Engineer: What surface of the target does this binder cover?

Analyst: A patch of helix, loop and strand on the antibiotic biosynthesis monooxygenase from Pseudomonas syringae, mixing aromatic and small nonpolar residues with a few polar ones. Every structure and binding change here is computed, and none is measured.

Engineer: The target sequence is: MSTQAKPIVLIAVLNAKTGKEAALKEALLALVEPTRAEPGNIEYVLFEKRDEAGTFYMRECFENQAALDAHVATAHYQQFAAVGGELFAQAPQLIFLDPVSD

The starting minibinder, 78 residues long, is: SRREAYEELKRLIEKHGMGKFGYLYLEQLEELLDEIADLEETAGDDPDKQRRLARARRQFEENIKQATRILTVMIKNQ

Substitutions always refer to the binder. What happens in the first round, with K20M, F21Y, Q66E and R69A?

Analyst: In the binder's loop, Lys20 rests on target Gly85, and Phe21 on target Ala81 and Phe88. In its third helix, Gln66 meets target Phe96, while Arg69 lies against target Gln65 and forms a salt bridge with target Asp69. Compared with the reference, meaning the best design so far, the modelled interaction gets much weaker. No reliable pose emerges, but alanine cannot keep that salt bridge, which may contribute.

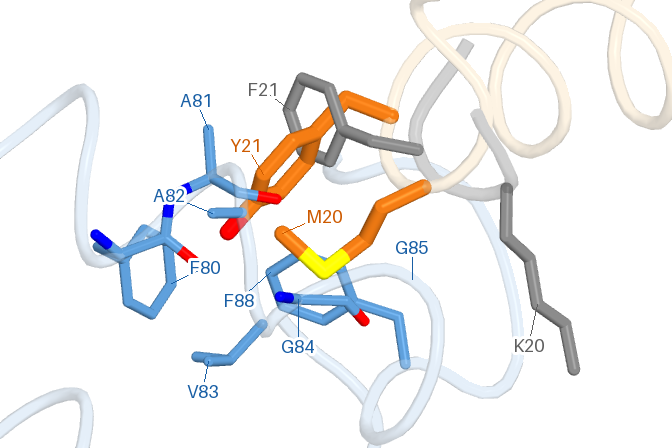
F21Y and K20M are overlaid on the reference pose near target Ala81, Gly85 and Phe88, with old side chains gray, new ones orange and target residues blue. These views use one predicted model apiece and draw its polar contacts as dashes; some don't hold up in repeat predictions, and the text doesn't count them.

Engineer: What about L24Y, Q66E and I70L?

Analyst: The binder's loop residue Leu24 sits against target Phe88, Gln90 and Ala91. Its Gln66 contacts target Phe96, and its Ile70, a helical turn along, grazes target Val72, Tyr77 and Leu94. This set is expected to hurt badly. The variant's placement is uncertain, so contacts cannot explain why.

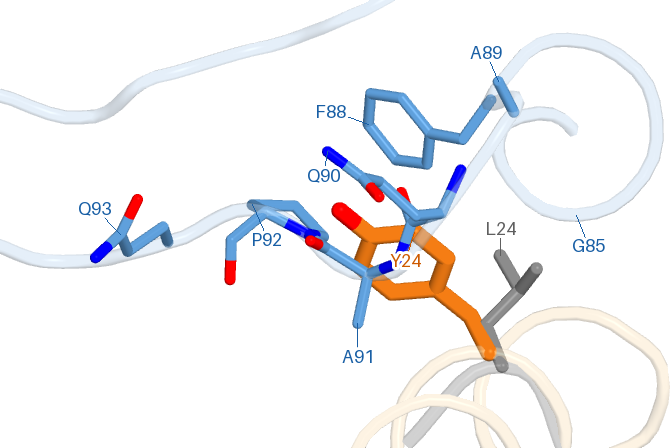
L24Y is overlaid on the reference pose near target Phe88, Gln90 and Ala91.

Engineer: And L24E, R69E, V73Y and M74H?

Analyst: Besides the binder's Leu24 packing and Arg69 salt bridge, these alter its third-helix Val73, on target Asp69, Val72 and Ala73, and its Met74, on target Tyr77, Gln78 and Ala81. The variant comes out far behind in the prediction, without a dependable pose. Glutamate facing target Asp69 plausibly turns attraction into repulsion.

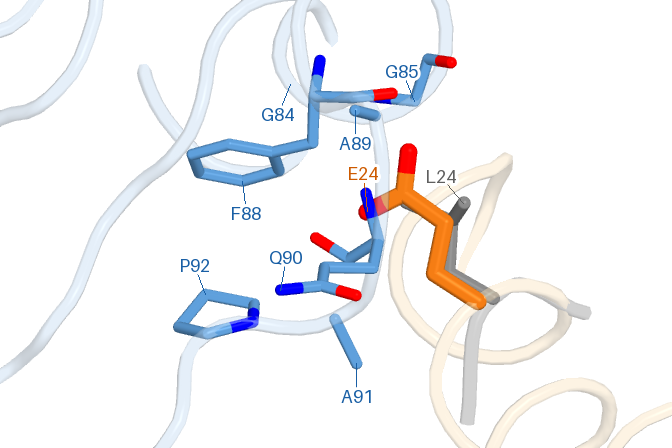
L24E is overlaid on the reference pose beside target Phe88 and Ala91.

Engineer: How do F21T, Y25P and V73I fare?

Analyst: Binder Phe21 covers target Ala81 and Phe88, binder Tyr25 meets target Ala91, and binder Val73 meets target Asp69, Val72 and Ala73. The combination is predicted to be tolerated, with essentially no change, so the reference stays. The pose shifts: isoleucine keeps valine's partners, threonine only brushes target Ala81, and the proline and binder Gln28 reach target Leu94. Lost packing on target Gly85, Phe88 and Gln90 may offset the gains.

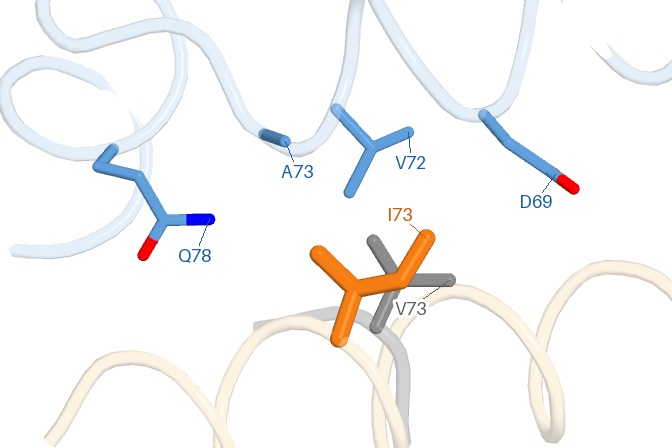
V73I appears with target Asp69, Val72 and Ala73.

Engineer: Suppose F21T and V73I come with L24F?

Analyst: Binder Phe21 and Leu24 both lean on target Phe88, and binder Val73 on the target helix around Val72. This version is predicted to bind more weakly. With no trustworthy pose, the cause stays open.

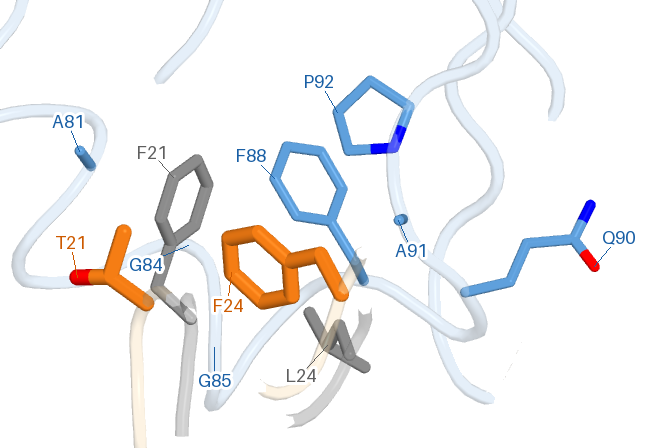
L24F and F21T are overlaid on the reference pose near target Ala81, Phe88 and Ala91.

Engineer: What of K20R, F21L, L24I and R69P?

Analyst: The old loop residues cover target Ala81, Gly85, Phe88, Gln90 and Ala91, and the old arginine pairs with target Asp69. The modelled interaction weakens sharply, and no clear pose results. Proline removes the charge and lacks the backbone NH a helix needs, so it may also distort the third helix.

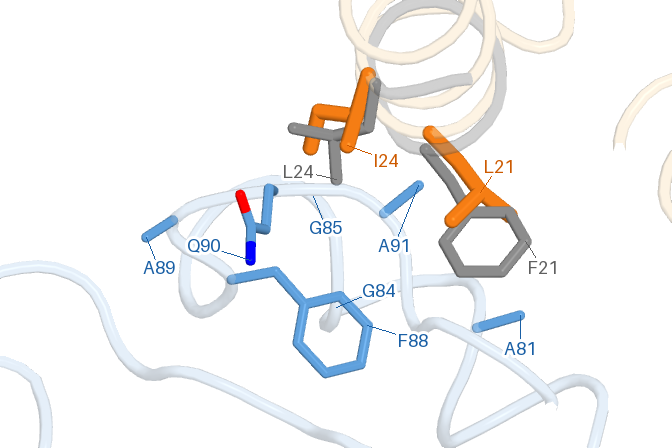
L24I and F21L are overlaid on the reference pose near target Ala81, Phe88 and Gln90.

Engineer: And F21T and L24F with I70T?

Analyst: Again both original loop residues contact target Phe88, while binder Ile70 skims target Val72, Tyr77 and Leu94. The design falls far behind in the prediction. Its position is too uncertain to suggest a reason.

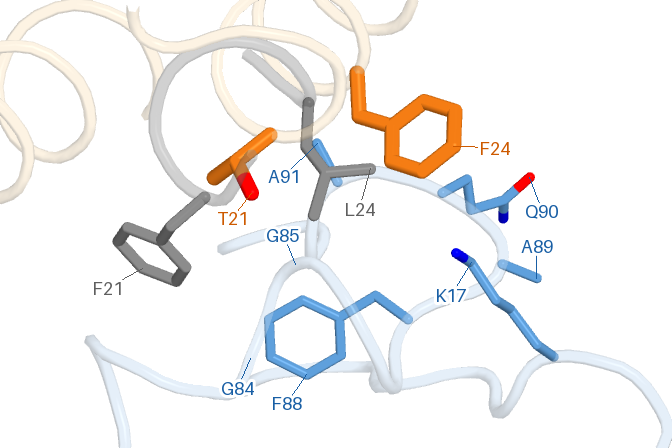
L24F and F21T appear with target Gly85, Phe88 and Ala91.

Engineer: What do Y23G, L24A and M74F do?

Analyst: Binder Tyr23 has no steady partner, binder Leu24 covers target Phe88, Gln90 and Ala91, and binder Met74 covers target Tyr77, Gln78 and Ala81. Together the substitutions are predicted to be very damaging. No pose is convincing, though glycine and alanine could loosen the loop, and a rigid ring may fit poorly where methionine can flex.

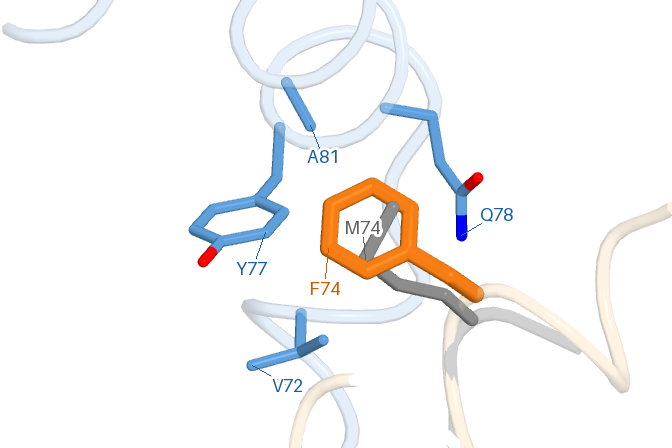
M74F is overlaid on the reference pose near target Tyr77, Gln78 and Ala81.

Engineer: How about K20R, Q66F, R69S and M74F?

Analyst: In that order, the old residues' partners include target Gly85, Phe96, Asp69 and Tyr77. The set is expected to hurt. The pose is unresolved, but losing the salt bridge is again a possible cause.

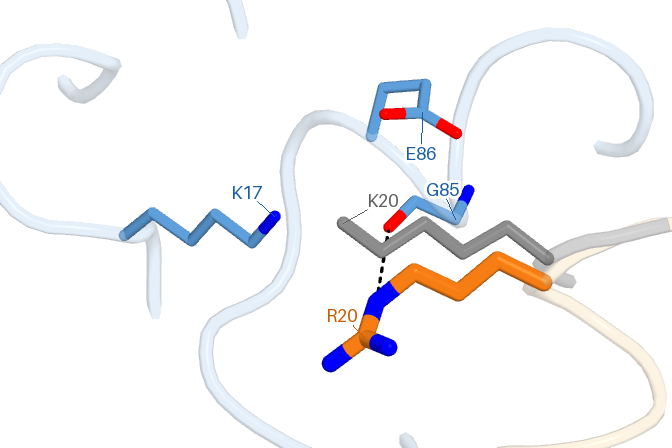
K20R appears with target Lys17, Gly85 and Glu86.

Engineer: What happens with Y23M, Y25P, I70T and V73I?

Analyst: Binder Tyr23 lacks a steady contact, and binder Tyr25 rests on target Ala91. Binder Ile70 touches target Val72 lightly, and binder Val73 more fully. The modelled interaction gets much stronger, and all four enter the reference.

In a shifted pose, binder Met23 nestles among target Tyr77, Phe80, Ala81, Phe88 and Pro92, and binder Phe21 gains a backbone hydrogen bond with target Gly85. Isoleucine keeps valine's partners, while proline and threonine make only glancing contacts. A flexible, nonpolar methionine filling an aromatic hollow is a likely explanation, especially as Y25P and V73I also appear in the neutral fourth round, but no variant isolates it.

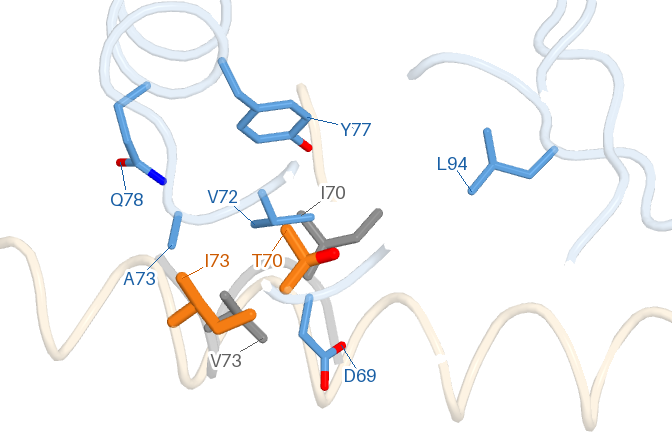
V73I and I70T appear with target Asp69, Val72, Ala73 and Tyr77.

Engineer: From there, what about E62L, N63G and I73F?

Analyst: In the third helix, binder Glu62 lies on target Phe96, binder Asn63 hydrogen-bonds to the backbone of target Leu94, and binder Ile73 covers target Asp69, Val72 and Ala73. The variant is predicted to bind far more weakly and has no reliable pose. Glycine may destabilize the helix, and phenylalanine may crowd the target.

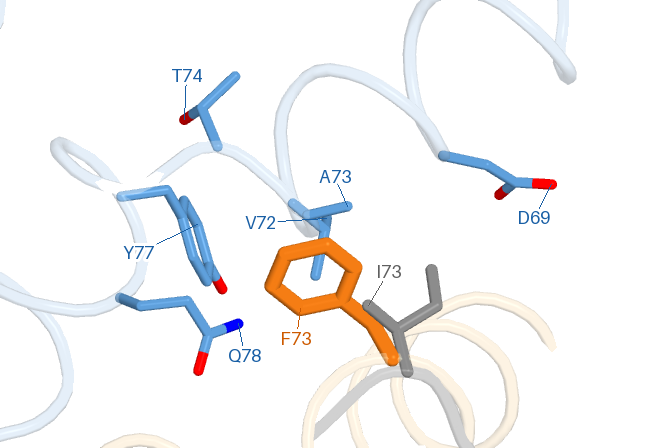
I73F is overlaid on the reference pose near target Asp69, Val72 and Ala73.

Engineer: And I13V, M18L and L24F?

Analyst: The binder's Ile13, in its first helix, and Met18, in its loop, have no steady target contact, and its Leu24 now just grazes target Ala91. This design comes out ahead in the prediction and becomes the reference. The new residues touch no more than the old, and some contacts disappear, including binder Met23 on target Pro92. The contacts do not explain the gain.

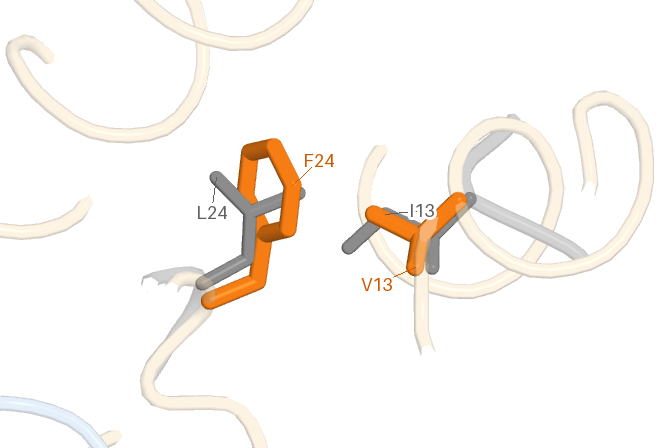
L24F and I13V appear with no target residue close enough to draw.

Engineer: What comes of K20R, G22T, E62Y and K65R?

Analyst: Binder Lys20 and Gly22 brush target Gly85, with the glycine also skimming target Phe88, Ala91 and Pro92. Binder Glu62 rests on target Phe96, and binder Lys65 grazes target Gln65. These substitutions are expected to hurt considerably. Tyrosine still meets target Phe96, but binder Phe21 loses its packing on target Ala81 and its bond to target Gly85. Branched threonine may disfavor a loop shape that glycine allows.

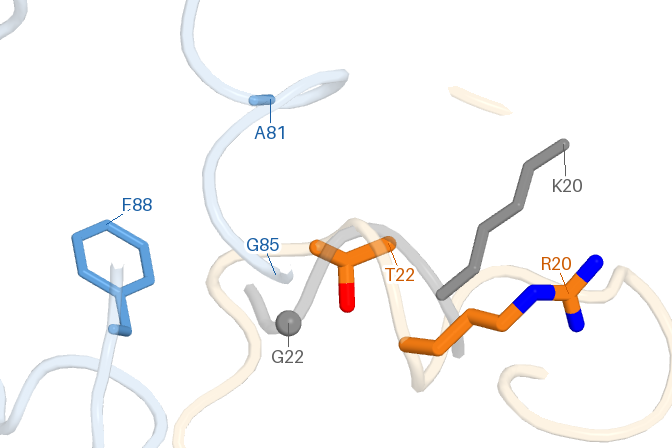
G22T and K20R appear with target Ala81, Gly85 and Phe88.

Engineer: How do F21S, T70I and M74L compare?

Analyst: Binder Phe21 covers target Ala81 and Ala82, binder Thr70 now sits on target Val72, and binder Met74 skims target Gln78 and Ala81. The variant lands far behind in the prediction. Serine keeps the backbone bond to target Gly85 but loses the packing, while isoleucine meets target Val72 and leucine target Tyr77. Binder Glu62 leaves target Phe96, and binder Gln66 leaves target Gln65 and Leu68, suggesting a less well seated helix.

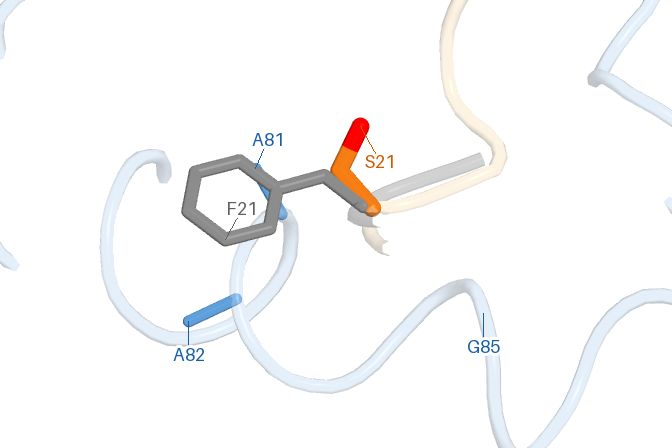
F21S appears with target Ala81, Ala82 and Gly85.

Engineer: What about F21L, G22A and F24D?

Analyst: Binder Phe21 engages target Ala81, Ala82 and Gly85, while binder Gly22 and Phe24 lightly touch the target around Ala91. The modelled interaction becomes far weaker, leaving no dependable pose. Losing glycine again, or placing a charge near nonpolar surface, could be responsible.

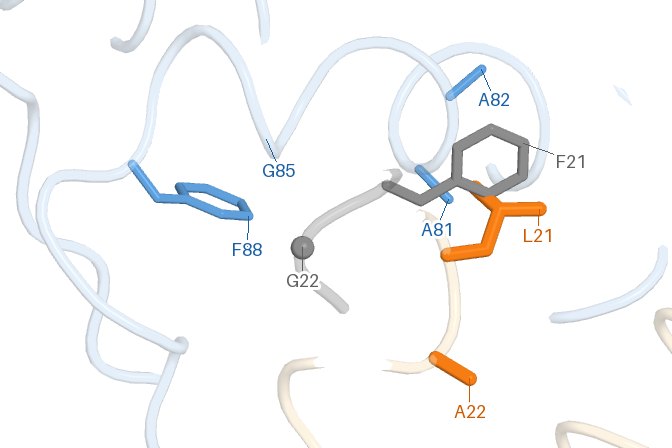
F21L and G22A appear with target Ala81, Ala82, Gly85 and Phe88.

Engineer: And Q28S, R58Q and E62R?

Analyst: Binder Gln28, in the second helix, grazes target Gln93. Binder Arg58 grazes target Asp98, and binder Glu62 lies on target Phe96. The set is predicted to be highly damaging. Serine and glutamine make no steady contacts, yet the new arginine keeps target Phe96 and adds a salt bridge to target Asp98. The contacts hardly account for so large a loss, and an added salt bridge evidently guarantees nothing.

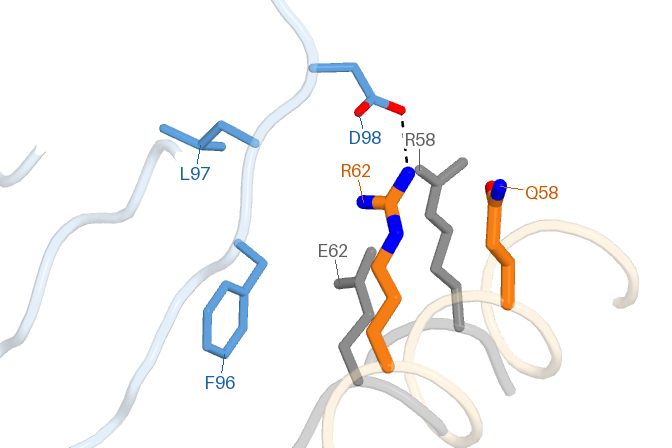
E62R and R58Q appear with target Phe96, Leu97 and Asp98.

Engineer: What follows from F24Q, I73V and N77D?

Analyst: Binder Phe24 brushes target Ala91, binder Ile73 covers target Asp69, Val72 and Ala73, and binder Asn77 skims target Ala73 and Gln78. This design is predicted to bind much more weakly. Its pose is uncertain, and since valine reaches those same partners in the starting design, the shorter side chain may not be the whole cause.

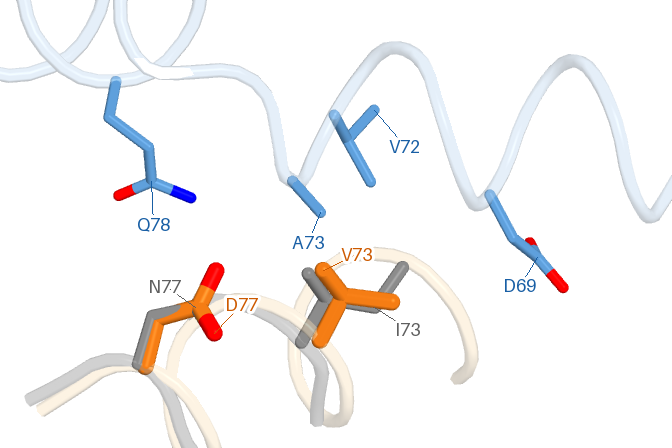
I73V and N77D appear with target Asp69, Val72, Ala73 and Gln78.

Engineer: How about F21T, E27D and L71A?

Analyst: Binder Phe21 rests on target Ala81 and Ala82 and bonds to target Gly85, while binder Glu27 and Leu71 have no steady target partners. The trio is predicted to be advantageous and joins the reference. Threonine keeps target Ala81 and the backbone bond. Binder Lys20 adds its own backbone bond to target Gly85, binder Met23 regains target Pro92, and binder Pro25 settles on target Ala91. The loop may sit more snugly, though no single substitution can be credited.

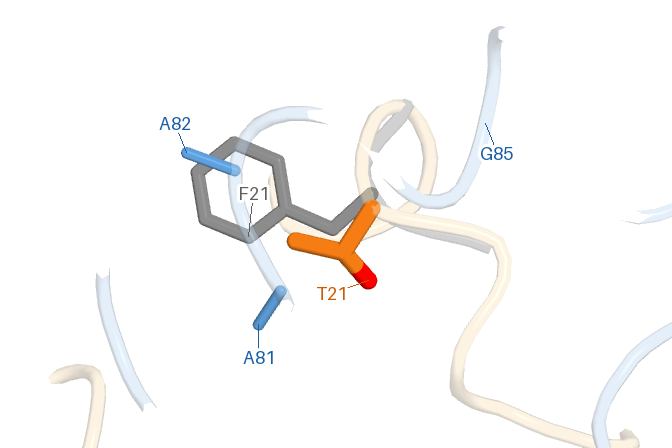
F21T appears with target Ala81, Ala82 and Gly85.

Engineer: What do F24L, R58N, E62G and I73L do?

Analyst: Binder Phe24 grazes target Ala91, and binder Arg58 now lacks a steady contact. Binder Glu62 meets target Phe96, and binder Ile73 meets target Asp69, Val72 and Ala73. The variant comes out far behind in the prediction. Glycine scarcely reaches target Phe96, although binder Gln59 now does. Binder Leu73 misses target Asp69, and binder Lys20 loses its backbone bond. Poorer packing along the helix may unsettle the loop too.

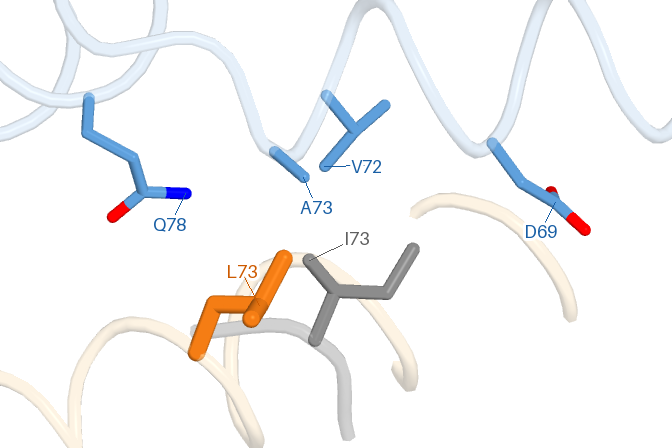
I73L appears with target Asp69, Val72 and Ala73.

Engineer: Which design is best overall?

Analyst: The one carrying I13V, M18L, F21T, Y23M, L24F, Y25P, E27D, I70T, L71A and V73I. It is predicted to bind far more tightly than the start, with a confidently modelled interface.

Its sequence is: SRREAYEELKRLVEKHGLGKTGMFPLDQLEELLDEIADLEETAGDDPDKQRRLARARRQFEENIKQATRTATIMIKNQ

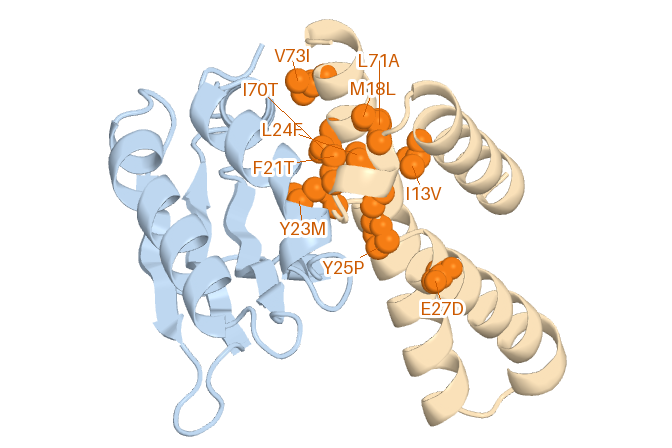
The whole final complex shows the target in pale blue, the binder in pale orange and side chains that differ from the start as orange spheres.

Engineer: So what does this target want from a binder?

Analyst: Substitutions always come in groups here, so each preference is an inference. In the binder's loop, the predictions favor a flexible nonpolar side chain, Met23, against target Tyr77, Ala81, Phe88 and Pro92. Around it, the backbones of binder Lys20 and Thr21 bond to target Gly85, and binder Pro25 and Gln28 engage target Ala91.

Along the third helix, they favor long polar side chains that also pack: binder Glu62 on target Phe96, binder Gln66 on target Gln65, Leu68 and Phe96, and positively charged binder Arg69 paired with target Asp69. Further along, compact binder Thr70 and branched, nonpolar binder Ile73 cover target Val72, while flexible binder Met74 meets target Tyr77.

The predictions disfavor combinations that replace binder Gly22, Glu62, Gln66, Arg69 or Met74, put an aromatic ring or leucine at binder position 73, or bring glycine or proline into the third helix.